Fitting a helical minibinder to a fungal protein surface

This site asks a binder to deal with two kinds of chemistry at once. Aromatic and aliphatic side chains offer surfaces to cover, but they sit among acidic residues whose charges must either find a partner or stay in water. The target is a protein from leotiomyceta annotated as "Tat pathway signal sequence", possibly a single domain of it. Nothing here is measured in a lab: the structures are predicted, and each outcome is called from a computed score for the interface.

Target sequence: MNTPETSINGPSRPTDLEPAREWIAEHEIQFGGGLVYNKQGKLLREPNLNGEEWVGSPSPEMDALWDHIEAGSIILLADSEADMVRDKTTLLDGYCVTGLDVIHQVHCLNKVRKALYPEYYHPLQSNETEKLHVEHCLDYVRQAVMCNADIFPVTHTWYESAQTFGPDFRTKHTCRNFEALLQWSLFRSTEVTKAKGTGPETAQNPDFVMPGTLKGKNHKDHGEHAGHWMD

Starting binder, 76 residues in two helices joined by a loop: SREEIIEKLEQTSRHFESMVRLHGKRFKEALEFAEKHGIPDKFVAARLSRLADAFEKDMEELEEIREKLLKELEEA

At the outset, the binder's first helix lays Met19 and Leu22 against the target helix around Ala64, and Phe33 against target Trp23, Gln183, Trp184 and Phe187. The second helix reaches target Leu186, Phe187 and Trp229. Mutations are always in the binder, and each variant is compared with the parent, the best design up to that point.

R47I ranks far worse. In the parent, Arg47 on the second helix lies against target Leu186 and Phe187; with isoleucine, the complex has no reliable predicted arrangement. A short, branched side chain may lack the reach of arginine, whose long stem can cover nonpolar surface while its tip stays solvated.

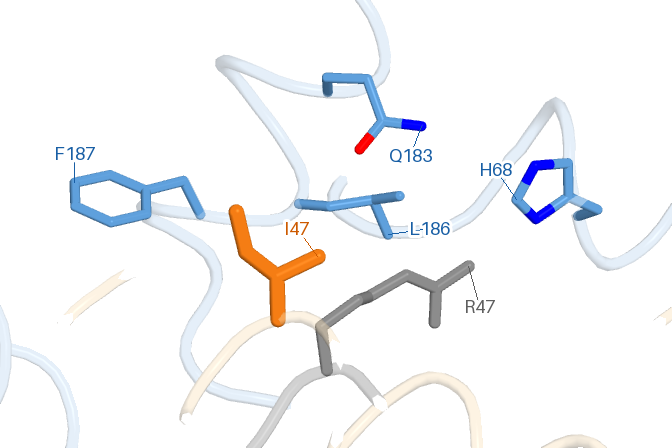
R47I near target Leu186 and Phe187, with the old side chain gray, the new one orange and target residues blue, as in all the close-ups. These views use one predicted model apiece and draw its polar contacts as dashes; the text goes by what most predictions agree on, which may be fewer bonds.

K25Y, K36Y and F43Y together underperform badly in silico, and the binder cannot be placed with confidence. In the parent, Lys25 forms a salt bridge with target Glu52, Phe43 rests on target Trp229 and Met230, and Lys36 has no lasting partner. Losing the charge pair is a plausible cost, though the mutations cannot be separated.

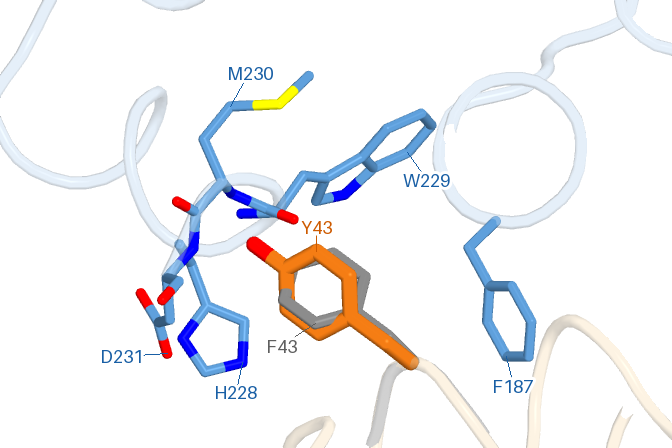
F43Y, laid onto the earlier design's pose, near target Phe187, Trp229 and Met230.

K36E, E61L and L62I leave the ranking about level, so the parent stays. Leu61 removes a binder carboxylate from beside target Asp63, Ile62 keeps the leucine's contact with target Pro60, and position 36 remains free. Binder His15 also meets Pro60. Relieving the apparent repulsion brings no net gain in this combination.

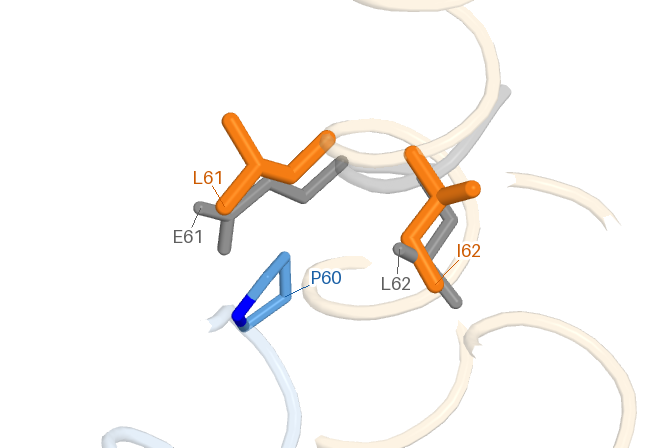
L62I and E61L, shown with target Pro60.

The combination R26K, K36Y and E61Q is far inferior by the score. Binder Arg26 had leaned on target His68, Glu61 had been near target Asp63, and Lys36 had no partner. Lysine lacks arginine's flat guanidinium group, which may matter against a ring, but no dependable pose remains in which to check this.

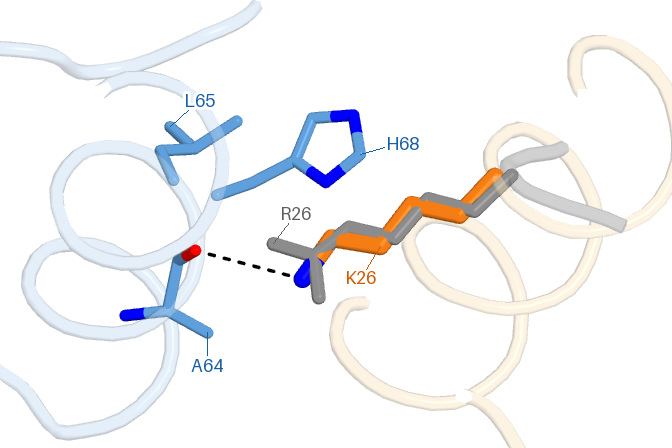
R26K beside target Ala64, Leu65 and His68.

R47Y has a negative predicted effect. Tyrosine keeps the contacts with target Leu186 and Phe187 and adds Thr190, so lost packing does not explain the drop. Since isoleucine also fares poorly, arginine's charge or flexibility may be what suits this spot.

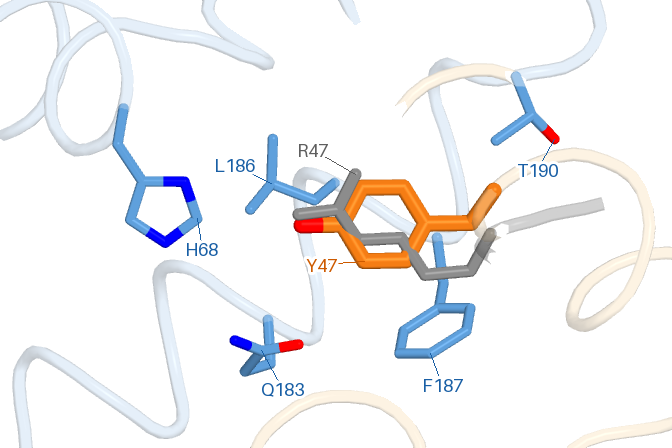
R47Y among target Leu186, Phe187 and Thr190.

R26F ranks better and becomes the parent. Like the arginine before it, this first-helix residue sits against target His68. The partner is unchanged, so the gain probably comes from the quality of the contact: a rigid, uncharged ring can cover the histidine without burying a charge.

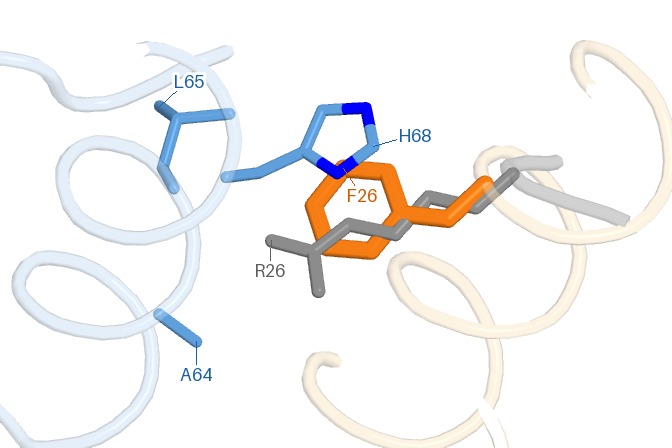
R26F next to target Ala64, Leu65 and His68.

With L22R, L51Q and A54L, the design underperforms by a wide margin. Binder Leu22 had covered target Ala64 and Leu65, whereas arginine keeps only Ala64. On the second helix, position 51 loses its faint contact with target His68, and position 54 still has none. The binder shifts, and although Glu29 gains a hydrogen bond to His68, Met19 comes away from target Pro60, Glu61 and Ala64. A charge on this nonpolar patch is a likely cause.

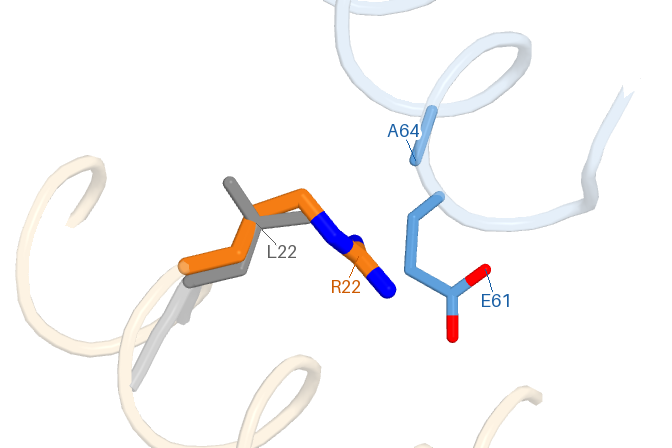
L22R near target Glu61 and Ala64, with the old binder laid onto the new pose.

The predicted effect of F26Y, R47F and R50N is strongly negative. Binder Tyr26 still meets target His68, and Phe47 still meets target Leu186 and Phe187. Asn50 loses the hydrogen bond from Arg50 to the backbone of Leu186 and only grazes target Thr190. Given the earlier single mutations, replacing Arg47 is the leading suspect.

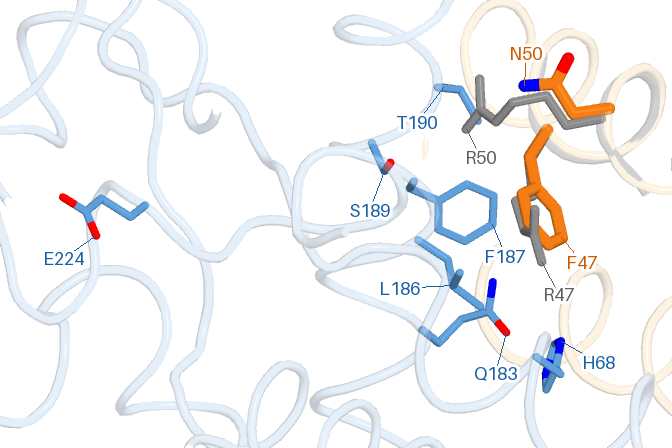
R47F and R50N near target Leu186, Phe187 and Thr190.

H23Y, R50Q and I65D together outperform the parent in silico and are carried forward. Binder Tyr23 skims target Ala64, as the histidine did. Gln50 gives up the backbone hydrogen bond and only brushes target Leu186 and Ser189, while Asp65 drops the isoleucine's contact with target Pro60.

Elsewhere, binder His15 gains target Pro60, Leu22 gains target Glu61, and Phe43 gains target Pro211. Binder Ala30 and Ala34 leave target Phe187, and binder Asp58 no longer crowds the like charge of target Asp67. The benefit may lie in this resettling, with no single mutation clearly responsible. Evidently the Arg50 hydrogen bond can be spared.

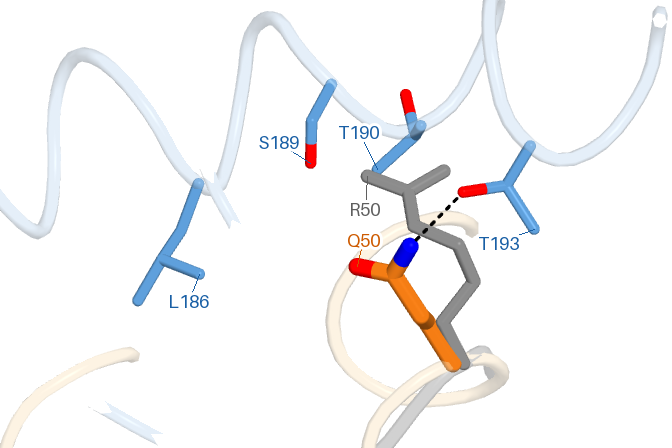
R50Q near target Leu186 and Ser189, with the old binder laid onto the new pose.

T12N makes no appreciable difference to the ranking and is not kept. Neither small polar side chain at this first-helix position holds a contact with the target.

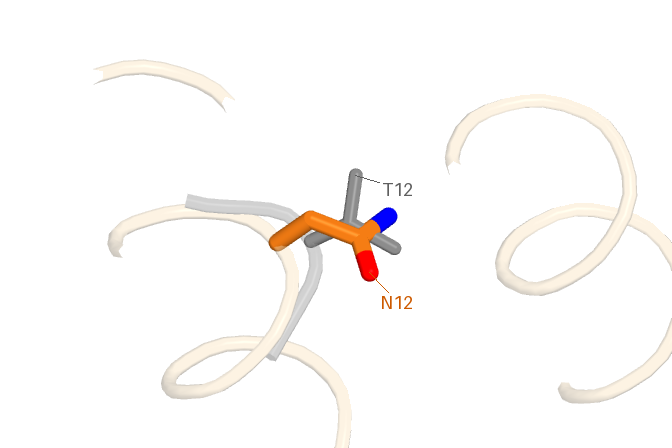
T12N, with no target residue close enough to be drawn.

S18G, L22Y and Y23D rank far worse. Gly18 keeps only a trace of the serine's contact with target Glu61, Tyr22 retains target Glu61 and Leu65 but loses Ala64, and Asp23 no longer reaches Ala64. New contacts from binder Glu29 to target His68 and binder Ala30 to target Phe187 do not compensate. Tyrosine may be too bulky for the leucine's place, and glycine and aspartate both tend to weaken a helix.

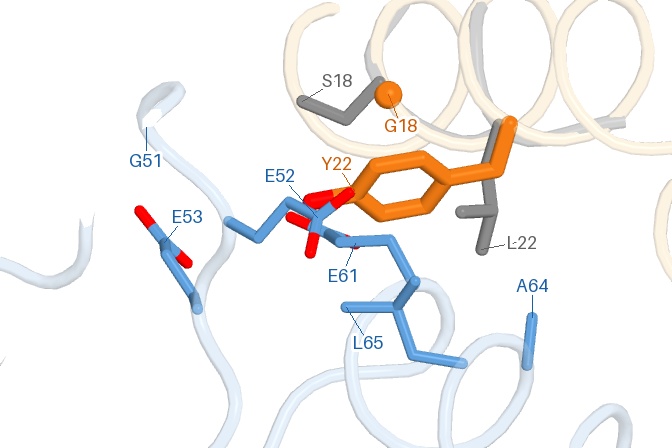
L22Y and S18G near target Glu61, Ala64 and Leu65.

A variant carrying K36I, I39L and P40K is inferior by the score. In the binder's loop, Ile39 and Pro40 had both rested on target Trp229. Leu39 keeps only target Phe187, Lys40 just brushes target Asp231, and Ile36 finds no partner. Binder Ala30 gains Phe187, but uncovering the tryptophan probably costs more, and losing proline may loosen the loop.

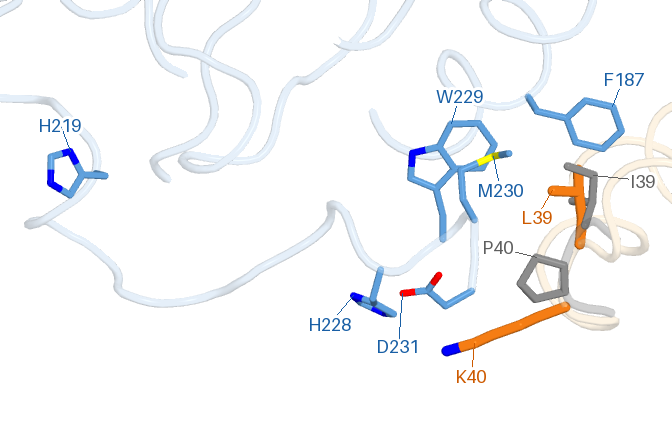
I39L and P40K near target Phe187, Trp229 and Asp231.

F43L is neutral in silico, and the parent is unchanged. Binder Phe43 by now sits against target Phe208 and Pro211, and leucine keeps only Pro211. The aromatic ring appears dispensable when a smaller nonpolar group takes its place.

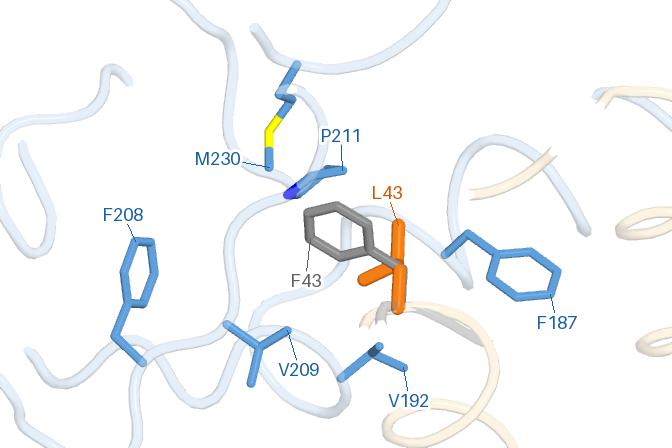
F43L beside target Phe208 and Pro211.

For Y23M, F26K and F43Y, the predicted effect is sharply negative, with no trustworthy placement of the binder. In the parent, Tyr23 skims target Ala64, Phe26 covers target Leu65 and His68, and Phe43 meets target Phe208 and Pro211. Lys26 and Tyr43 have each appeared in an earlier variant that lost its pose, so either added polar group could be responsible.

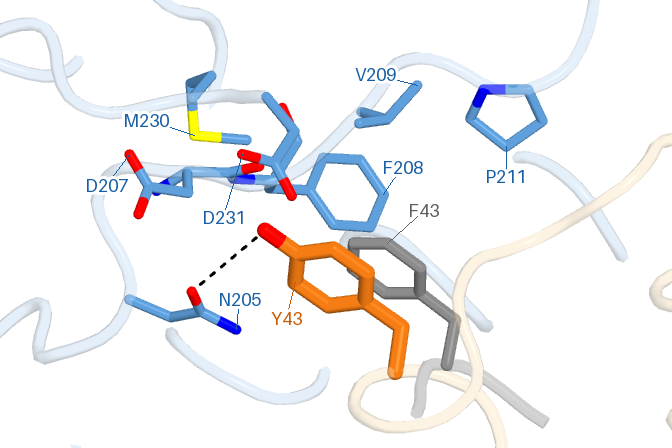
F43Y near target Phe208, Pro211 and Met230.

S18Y, Y23V and F43M also underperform heavily. Tyr18 stays on target Glu61 and adds a hydrogen bond to the backbone of target Glu53, Val23 loses target Ala64, and Met43 trades target Phe208 and Pro211 for Phe187. The binder shifts: its Phe26 gains Ala64 and its Glu29 bonds to target His68, but its His15 leaves target Pro60. The new hydrogen bonds may simply reflect a poorer overall fit.

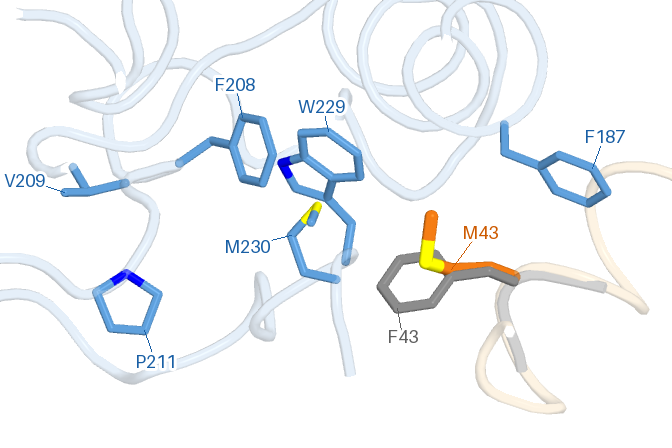
F43M among target Phe187, Phe208 and Pro211.

I6L ranks about even with the parent and is set aside. This position, early in the first helix, has no persistent target contact with either isomer.

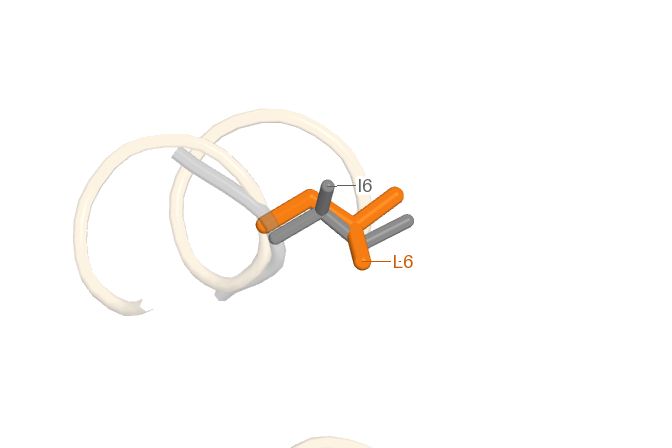
I6L, with no target residue near enough to appear.

T12N, S18K and F43L together are superior by the score and are adopted. Binder Asn12 still has no partner. Lys18 keeps the serine's contact with target Glu61 and adds a salt bridge to target Glu53. Leu43 lies against target Glu191, Pro211 and Trp229, where phenylalanine met Phe208 and Pro211. Because T12N and F43L are each neutral alone on this parent, the new charge pair is the likeliest source of the gain, although S18K is never tested by itself.

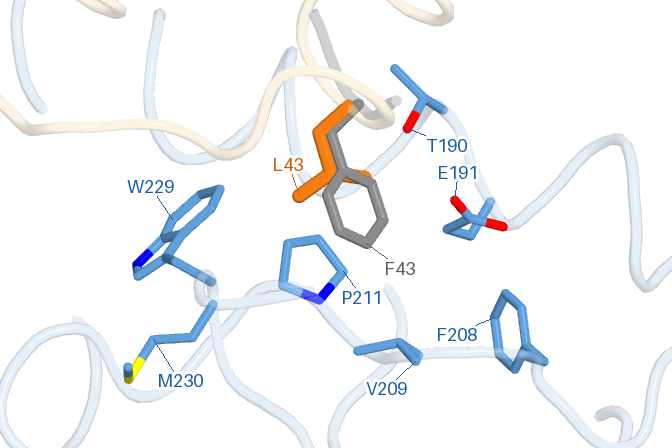
F43L among target Glu191, Pro211 and Trp229.

This last variant is the best overall. It carries T12N, S18K, H23Y, R26F, F43L, R50Q and I65D, ranks far better than the start, and has a confidently predicted interface.

Final sequence: SREEIIEKLEQNSRHFEKMVRLYGKFFKEALEFAEKHGIPDKLVAARLSQLADAFEKDMEELEEDREKLLKELEEA

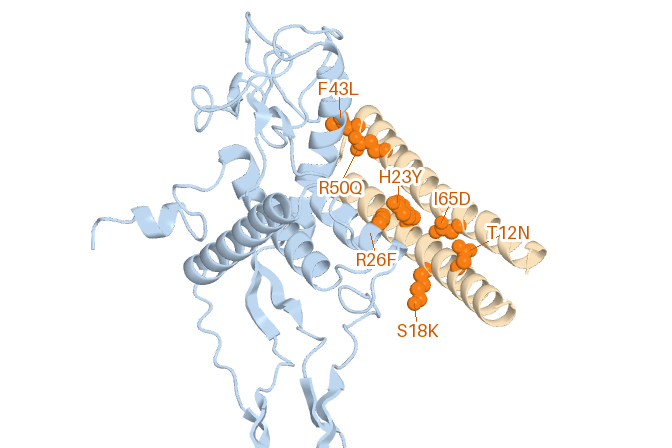
The whole final complex, with the target pale blue, the binder pale orange and side chains that differ from the start as orange spheres.

The predictions favor a nonpolar core on the binder's first helix, edged with positive charge. Met19 and Leu22 cover the target around Ala64, Phe26 covers target Leu65 and His68, and Phe33 sits against target Trp23, Trp184 and Phe187, though Met19 and Phe33 are never varied. At the edge, binder His15 hydrogen-bonds to target Glu61, while Lys18 and Lys25 pair with target Glu53 and Glu52. Further along, the models favor Ile39 and Pro40 in the loop over target Phe187 and Trp229, leucine or phenylalanine at binder position 43 by target Pro211, and arginine at position 47 across target Leu186 and Phe187.

The clearest thing to avoid is trading binder Arg47 for a branched or aromatic residue. On weaker evidence from combined mutations, the predictions also disfavor arginine or tyrosine at binder position 22, lysine at 26, tyrosine at 43 and replacement of the loop's Ile39 and Pro40. An added contact is not enough on its own, since several variants gain one and still rank worse.